User: The target is septation protein SpoVG from an unclassified Rhizobium: MKVIHIQRVPAQPGKAIRALACFDLEFSADVRMFGLKLMAAPDGRRIVYAPSANGGRRLATFSPELSATIADIANSELERAKNSHGSNPRL

The starting antibody Fv, numbered sequentially along each chain: VH: EVQLQQSGAELVKPGASVKISCKASGYTFTKYFMNWVKQSRGKSLEWIGYIDPGNDNTNYNQRFKGKATLTVDKSSSTAYIQLNSLTSEDSAVYYCARTLNKRFYAMDYWGQGTSVTVSS VL: DIVMTQTTSSLSASLGDRVTISCRASQDVFNFLNWYQQKPDGTVKLLLYYAFALASGVPSRFSGSGSGTDYSLTISNLEPEDIATYYCQQEFGGQQTFGGGTKLEIK

The predicted pose of the binder on its target:
Amino acid sequence: MKVIHIQRVPAQPGKAIRALACFDLEFSADVRMFGLKLMAAPDGRRIVYAPSANGGRRLATFSPELSATIADIANSELERAKNSHGSNPRL
Amino acid sequence: EVQLQQSGAELVKPGASVKISCKASGYTFTKYFMNWVKQSRGKSLEWIGYIDPGNDNTNYNQRFKGKATLTVDKSSSTAYIQLNSLTSEDSAVYYCARTLNKRFYAMDYWGQGTSVTVSS
Amino acid sequence: DIVMTQTTSSLSASLGDRVTISCRASQDVFNFLNWYQQKPDGTVKLLLYYAFALASGVPSRFSGSGSGTDYSLTISNLEPEDIATYYCQQEFGGQQTFGGGTKLEIK
């Protein structure tokens, strides 16, 4: 699994759980997913939300373990992109 | 084969302190947080706090700050709770319980419990 | 603190029944919601975590559902070994709280 594209999301005041980034994921050679969100709980734990359809319906759910694995991959890419000093994160 | 073995029952007088041990085996002690949970007779479970054995960082329930102190001894894979200035309100069964992992803090293995009775 | 409410403190059911135990949080806990079984001898066991994920070794007749503030534990095909008290617990945000428990008895 690897991140195709990741972009930081602006701060969302007043929300108990915050989106940190939107990203696209190559789940496998046969499957790509678009519009996932990296979320942060107030205690700093990370989780991944699947994309939503028009009208807000989640298009997929992940087991807790898979969600945590994808969150780790996305968080690592987000930290690498931050070290690029605001340049468009890549690849 | 994960096991959490707690020390035996305690009968103590008001104002004293007690220290309960929880010896862990069957897993890497520093990889999981250790929680402590209180249960008074006939009542619900109440979370006291956890300690990270890897770095001694603690997170306490605010209601137990000043009452409880959590420590570990990594060389013996043992966690401890010390309860100070005991009153009858501290009479309960005390459990140790480890987290599932550092992403999900559910408590997947529990000790057998240690009864503390504070009698005047 | 996030208050966890189990409105039903005691529940009686027959063997083979389908039983649902409810738990409500005072605010959204974003599926950071766990279920425990405490046997009469005091033994505590994790049943479910993250609202719906079965803990290791837990029979599939146990299932979890819900989201937001409202969560449920369902036991299908009730067995004698299911006599216990069931607790929900939230772990969102670093402070953890338990519900008051629901005692399940077999008729």
């Amino acid at each position: 699994m690897k991140v195709i594209h990741i972009q930081r999301v602006p701060a969302q005041p007043g929300k108990a759980i915050r989106a940190l980034a939107c990203f696209d994921l190559e789940f496998s050679a046969d499957v790509r997913m678009f519009g996932l969100k990296l979320m942060a709980a107030p205690d700093g734990r990370r989780i991944v939300y699947a994309p939503s359809a028009n009208g807000g319906r989640r298009l997929a759910t992940f087991s807790p373990e898979l969600s945590a694995t994808i969150a780790d991959i996305a968080n690592s890419e987000l930290e690498r992109a931050k070290n690029s000093h605001g340049s468009n994160p890549r690849l | 084969e994960v096991q959490l073995q707690q020390s035996g029952a305690e009968l103590v007088k008001p104002g004293a302190s007690v220290k309960i041990s929880c010896k862990a085996s069957g897993y890497t002690f520093t990889k999981y947080f250790m929680n402590w949970v209180k249960q008074s007779r006939g009542k619900s479970l109440e979370w006291i706090g956890y300690i990270d054995p890897g770095n001694d960082n603690t997170n306490y329930n605010q209601r137990f700050k000043g009452k409880a102190t959590l420590t570990v001894d990594k060389s013996s894979s043992t966690a401890y709770i010390q309860l100070n200035s005991l009153t009858s309100e501290d009479s309960a069964v005390y459990y140790c319980a480890r987290t599932l992992n550092k992403r999900f803090y559910a408590m997947d293995y529990w000790g057998q419990g240690t009864s503390v009775t504070v009698s005047s | 603190d996030i208050v966890m409410t189990q409105t039903t403190s005691s529940l009686s059911a027959s063997l083979g029944d389908r039983v649902t135990i409810s738990c409500r949080a005072s605010q959204d806990v974003f599926n950071f919601l766990n279920w425990y079984q405490q046997k009469p001898d005091g033994t505590v066991k994790l049943l479910l975590y993250y609202a719906f994920a079965l803990a290791s070794g837990v029979p599939s007749r146990f299932s979890g559902s819900g989201s937001g503030t409202d969560y449920s534990l369902t036991i299908s095909n009730l067995e004698p070994e299911d006599i216990a008290t069931y607790y929900c617990q939230q772990e969102f945000g670093g402070q953890q709280t338990f519900g008051g428990g629901t005692k399940l008895e077999i008729k």

Expert: All structures and effects here come from computation, and none from experiment.

User: What does VH Phe104Met/VL Phe92Met do?

Expert: VH Phe104 in CDR-H3 packs against target Pro64, and VL Phe92 in CDR-L3 against target Ala16, Ala41 and Pro42. The variant is predicted to bind far worse, with no reliable placement on the target. Flexible methionines may cover these small nonpolar residues less well than rigid rings.

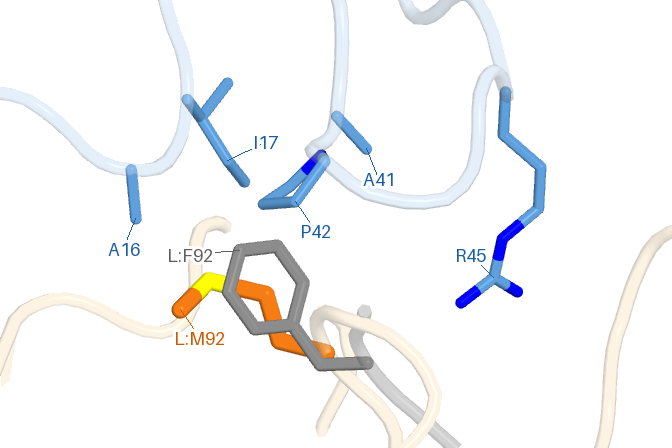
VL Phe92Met near target Ala16, Ala41 and Pro42, with the old side chain gray, the new one orange and the target blue. Dashes in these pictures mark polar contacts in a single prediction; some don't hold up in repeat predictions, and the text doesn't count them.

User: And VH Phe104Tyr/VL Glu91Leu?

Expert: Besides VH Phe104 on target Pro64, this changes VL Glu91 in CDR-L3, which forms a salt bridge and a backbone hydrogen bond with target Arg45. Predicted affinity decreases sharply, and the pose becomes uncertain. Leucine cannot pair with a positive charge, making it the likelier cause.

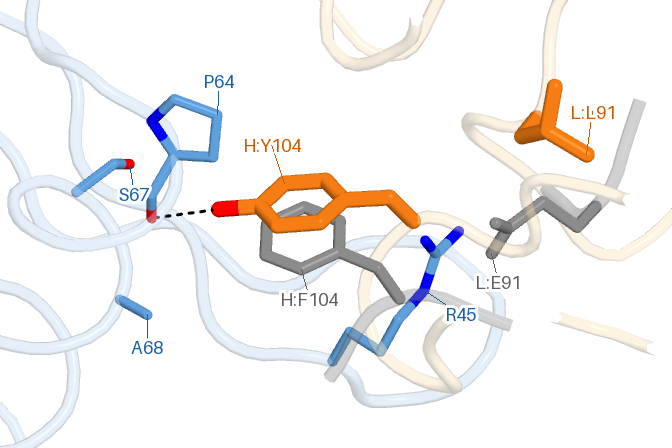
VH Phe104Tyr/VL Glu91Leu with target Arg45 and Pro64.

User: What about VL Tyr50Asp/Gly94Tyr?

Expert: VL Tyr50 in CDR-L2 lies against target Ile47 and Pro64, while VL Gly94 in CDR-L3 grazes target Asp43. The predicted effect is strongly negative, leaving no dependable pose. Aspartate probably suits that nonpolar patch poorly, and tyrosine may crowd the glycine's loop.

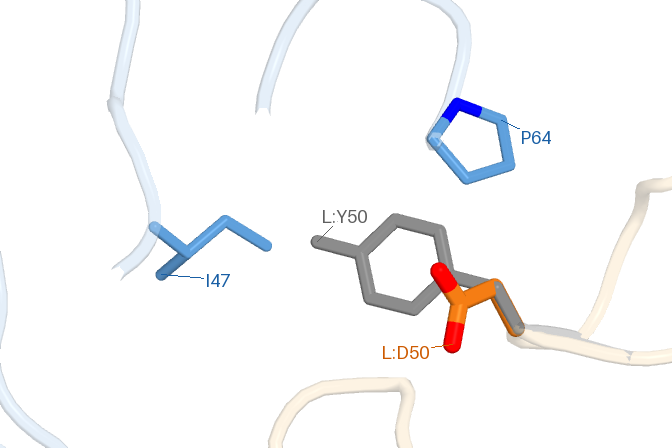
VL Tyr50Asp, overlaid on the earlier pose, near target Ile47 and Pro64.

User: How does VL Tyr49Ile/Tyr50Leu fare?

Expert: Both tyrosines touch target Pro64. The framework residue VL Tyr49 also hydrogen-bonds to target Glu65, and VL Tyr50 reaches target Ile47. The pair comes out behind in the prediction, without a trustworthy pose. Greasiness alone seems insufficient, perhaps because proline packs well against aromatic faces.

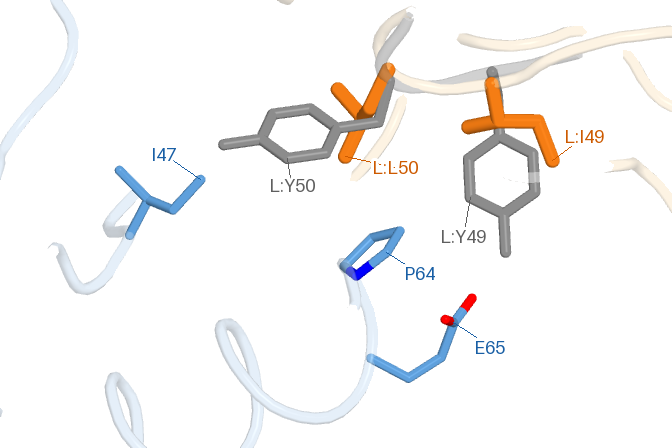
VL Tyr49Ile/Tyr50Leu, overlaid on the earlier pose, with target Ile47, Pro64 and Glu65.

User: What happens with VH Phe104Glu/VL Tyr50Asn?

Expert: Both original rings rest on target Pro64, with VL Tyr50 also on target Ile47. The edits are predicted to destabilize the complex greatly, and no clear binding mode emerges. Polar groups here would likely shed water without gaining good partners.

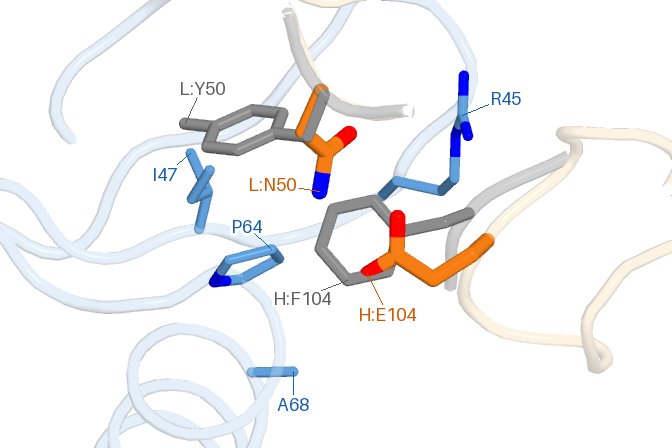
VH Phe104Glu/VL Tyr50Asn, overlaid on the earlier pose, around target Ile47 and Pro64.

User: And VL Phe52Leu/Gly94Asp?

Expert: VL Phe52 in CDR-L2 contacts target Pro64, and VL Gly94 brushes target Asp43. This variant is predicted to bind worse and cannot be placed with confidence. The new aspartate may repel target Asp43, though the leucine's share is unknown.

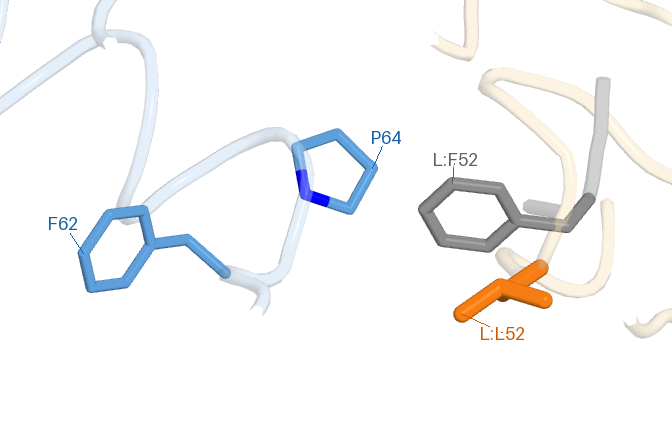
VL Phe52Leu beside target Phe62 and Pro64.

User: What does VH Arg103Phe/VL Phe32Lys do?

Expert: VH Arg103 in CDR-H3 makes a backbone hydrogen bond to target Arg45, packs on target Ala68 and forms a salt bridge with target Asp72. VL Phe32 in CDR-L1 leans on target Arg45. The variant falls far behind in the prediction, and its pose is unresolved. Phenylalanine offers the aspartate no polar partner, and lysine probably repels the target's arginine.

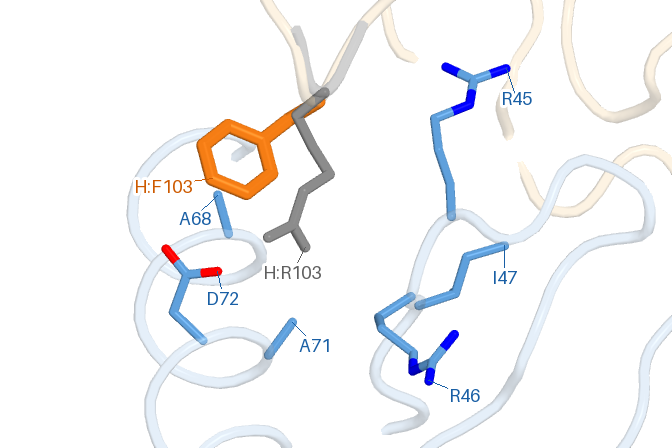
VH Arg103Phe near target Arg45, Ala68 and Asp72.

User: How about VH Tyr105Met/VL Phe52Arg?

Expert: VH Tyr105 in CDR-H3 packs against target Arg45, and VL Phe52 against target Pro64. Predicted affinity decreases. The methionine still touches target Arg45, but the new arginine finds no lasting contact, and VL Tyr50 loses target Ile47. Weaker packing at either site could be responsible.

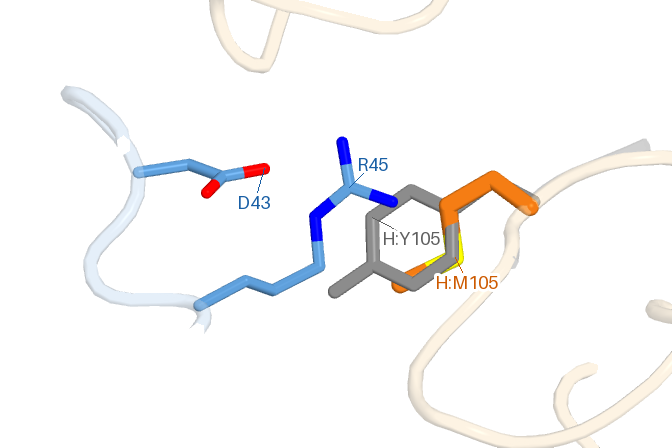
VH Tyr105Met with target Asp43 and Arg45.

User: And VH Phe104Val/VL Phe30Tyr?

Expert: VH Phe104 sits on target Pro64, and VL Phe30 in CDR-L1 covers target Ala16 and Ile17. The predicted effect is negative. Both replacements keep the same partners, so the contacts do not explain it, though valine may cover less of the proline.

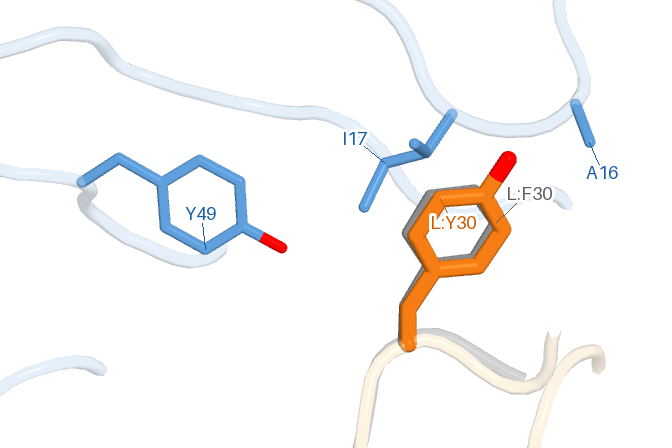
VL Phe30Tyr near target Ala16 and Ile17.

User: What about VH Arg103His/VL Phe52Leu?

Expert: VH Arg103 engages target Arg45, Ala68 and Asp72, while VL Phe52 touches target Pro64. The pair is predicted to bind better and becomes the best design so far. Histidine keeps the backbone bond and packing, and trades the salt bridge to target Asp72 for a hydrogen bond. Leucine makes no steady contact. A compact polar ring may fit well beside target Arg45, but neither edit can be credited alone.

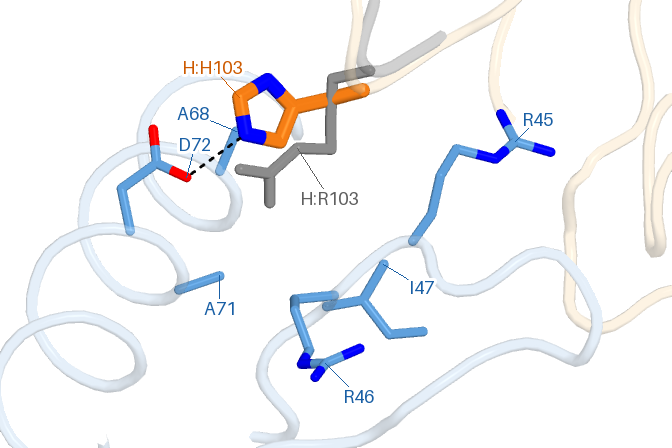
VH Arg103His with target Arg45, Ala68 and Asp72.

User: From that design, what does VH His103Pro/VL Phe92Pro do?

Expert: VH His103 hydrogen-bonds to target Arg45 and Asp72 and touches target Ala68, while VL Phe92 rests on target Ala16 and Pro42. The prolines are predicted to destabilize the complex severely, with no credible pose. Proline lacks a backbone NH and a polar side chain, and may distort both loops.

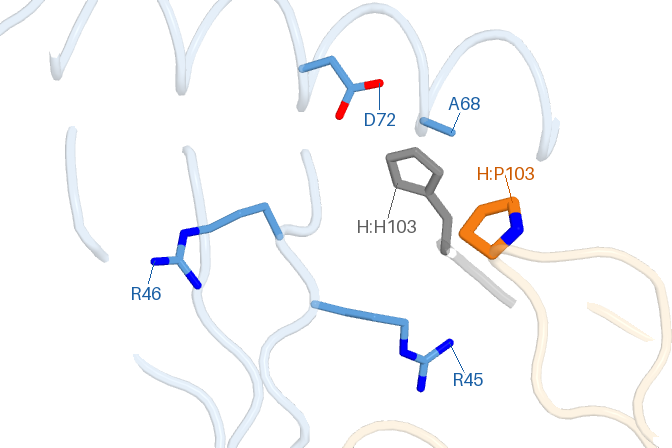
VH His103Pro near target Arg45, Ala68 and Asp72.

User: And VL Tyr50Ile/Gly94Ile?

Expert: Here VL Tyr50 packs on target Pro64, and VL Gly94 skims target Asp43. Predicted affinity decreases steeply, and the placement is unreliable. As in earlier rounds, the flat ring or the glycine's small size may be needed.

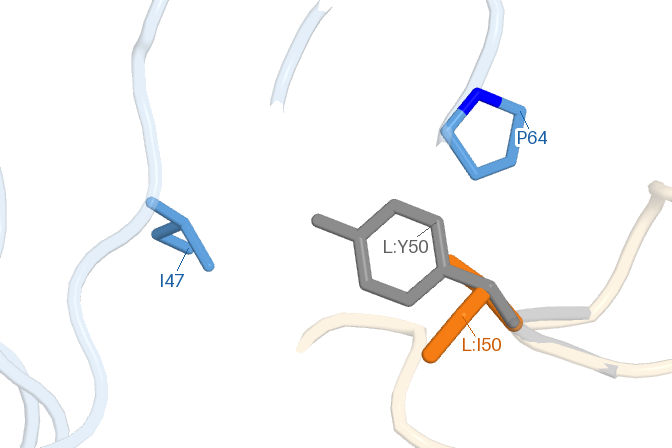
VL Tyr50Ile, overlaid on the earlier pose, beside target Ile47 and Pro64.

User: How does VH Asn101Ser/Phe104Tyr fare?

Expert: In CDR-H3, VH Asn101 only grazes target Glu65, and VH Phe104 packs on target Pro64. The variant comes out ahead in the prediction and is now the best design so far. Serine has no steady contact, while tyrosine keeps the packing and adds a hydrogen bond to the backbone of target Pro64. That bond plausibly explains the gain, and suggests that VL Glu91Leu caused the earlier loss with this same tyrosine.

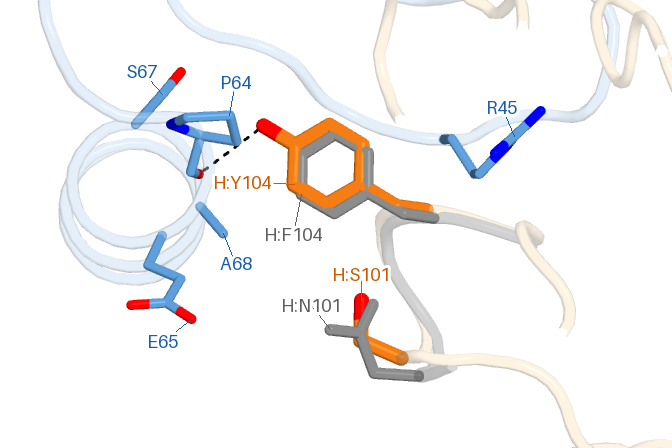
VH Asn101Ser/Phe104Tyr with target Pro64 and Glu65.

User: Building on that, what about VH Tyr105Phe/VL Gly93Asp?

Expert: VH Tyr105 lies against target Arg45, and VL Gly93 in CDR-L3 lightly touches target Pro42, Asp43 and Arg45. The predicted effect is negative. Phenylalanine retains the packing, while aspartate brushes only target Pro42 and Asp43. Charge repulsion or the missing hydroxyl may be the cost.

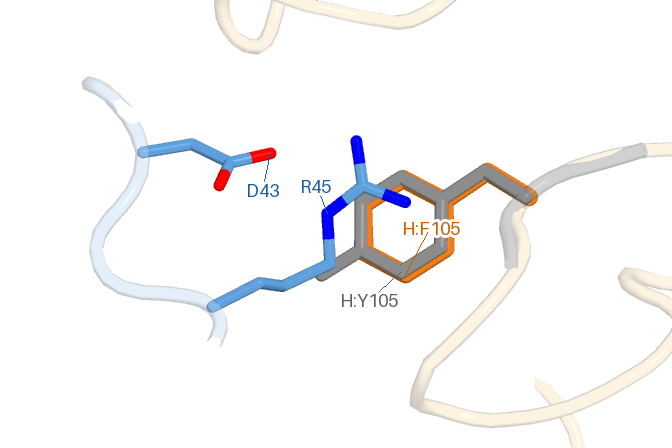
VH Tyr105Phe near target Asp43 and Arg45.

User: And VH His103Gln/VL Phe92Trp?

Expert: VH His103 contacts target Arg45, Ala68 and Asp72, and VL Phe92 fits against target Ala16, Ala41 and Pro42. The variant is predicted to bind much worse, without a settled pose. Tryptophan may be too bulky, or glutamine may hold the aspartate less well.

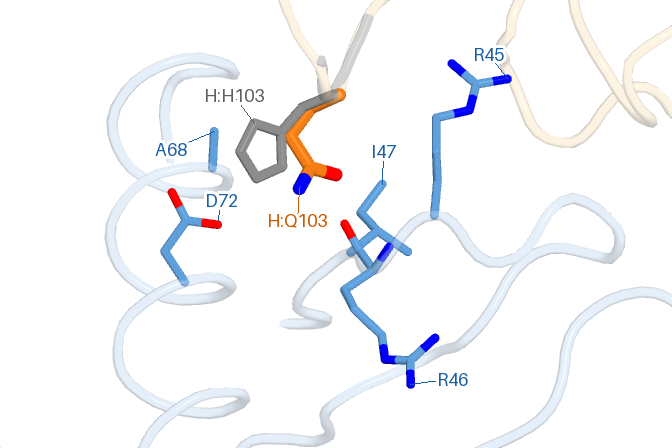
VH His103Gln, overlaid on the earlier pose, with target Arg45, Ala68 and Asp72.

User: What does VL Ala53Trp/Glu91Ser do?

Expert: VL Ala53 in CDR-L2 touches target Pro64, and VL Glu91 pairs with target Arg45. The pair lands far behind in the prediction. Tryptophan spreads over target Phe62, Ser63 and Pro64, while serine keeps the backbone bond but loses the salt bridge. The lost charge pair probably outweighs any added packing.

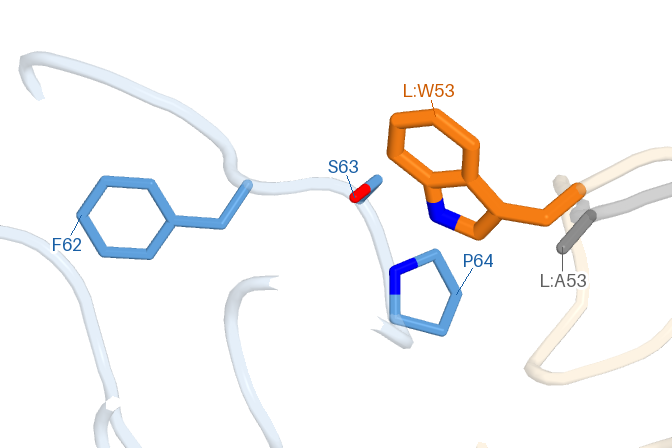
VL Ala53Trp against target Phe62, Ser63 and Pro64.

User: How about VH His103Arg/VL Gly93Ser?

Expert: VH His103 meets target Arg45, Ala68 and Asp72, and VL Gly93 skims target Pro42, Asp43 and Arg45. Predicted affinity decreases. Arginine keeps its neighbours, restores the salt bridge to target Asp72, and adds packing on target Arg46 and a hydrogen bond to its backbone. Serine makes no steady contact. The arginine's richer contacts do not explain the loss, which might reflect nearby positive charges or the loop's need for glycine.

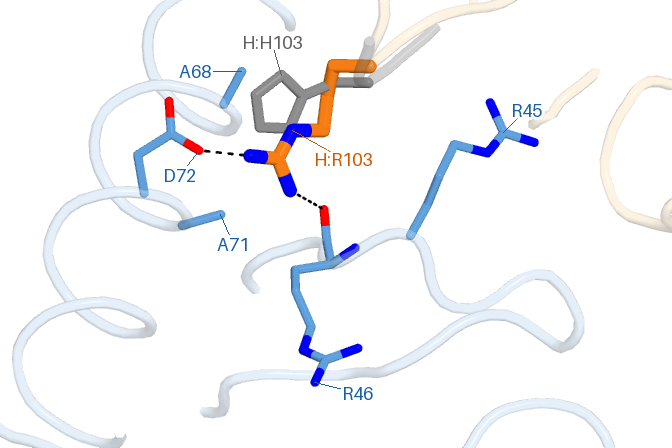
VH His103Arg with target Arg45, Arg46 and Asp72.

User: Which design is best overall?

Expert: The one carrying VH Asn101Ser/Arg103His/Phe104Tyr and VL Phe52Leu. It is predicted to bind far better than the start, with a moderately confident interface.

Its sequence is: VH: EVQLQQSGAELVKPGASVKISCKASGYTFTKYFMNWVKQSRGKSLEWIGYIDPGNDNTNYNQRFKGKATLTVDKSSSTAYIQLNSLTSEDSAVYYCARTLSKHYYAMDYWGQGTSVTVSS VL: DIVMTQTTSSLSASLGDRVTISCRASQDVFNFLNWYQQKPDGTVKLLLYYALALASGVPSRFSGSGSGTDYSLTISNLEPEDIATYYCQQEFGGQQTFGGGTKLEIK

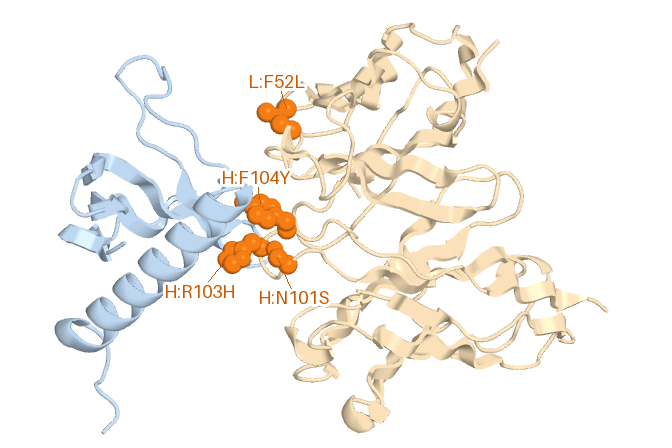
The final complex, with the target pale blue, the binder pale orange and the changed side chains as orange spheres.

User: What does this target want from a binder?

Expert: The predictions favor a grip centred on target Arg45 and Pro64, although paired edits leave individual contributions uncertain. Target Arg45 suits an acidic partner at VL Glu91, flanked by aromatic VH Tyr105 and VL Phe32. Target Pro64 suits rings at VL Tyr49, VL Tyr50 and VH Tyr104, whose side chain also bonds to the target backbone. Compact, polar VH His103 reaches target Asp72, while VL Phe30 and Phe92 cover the nonpolar surface around target Ala16, Ile17, Ala41 and Pro42.

The predictions disfavor removing the charge at VL Glu91, replacing these aromatics with aliphatic or charged residues, and putting prolines at VH His103 and VL Phe92. They also favor keeping VL Gly93 and Gly94, with no added acid beside target Asp43.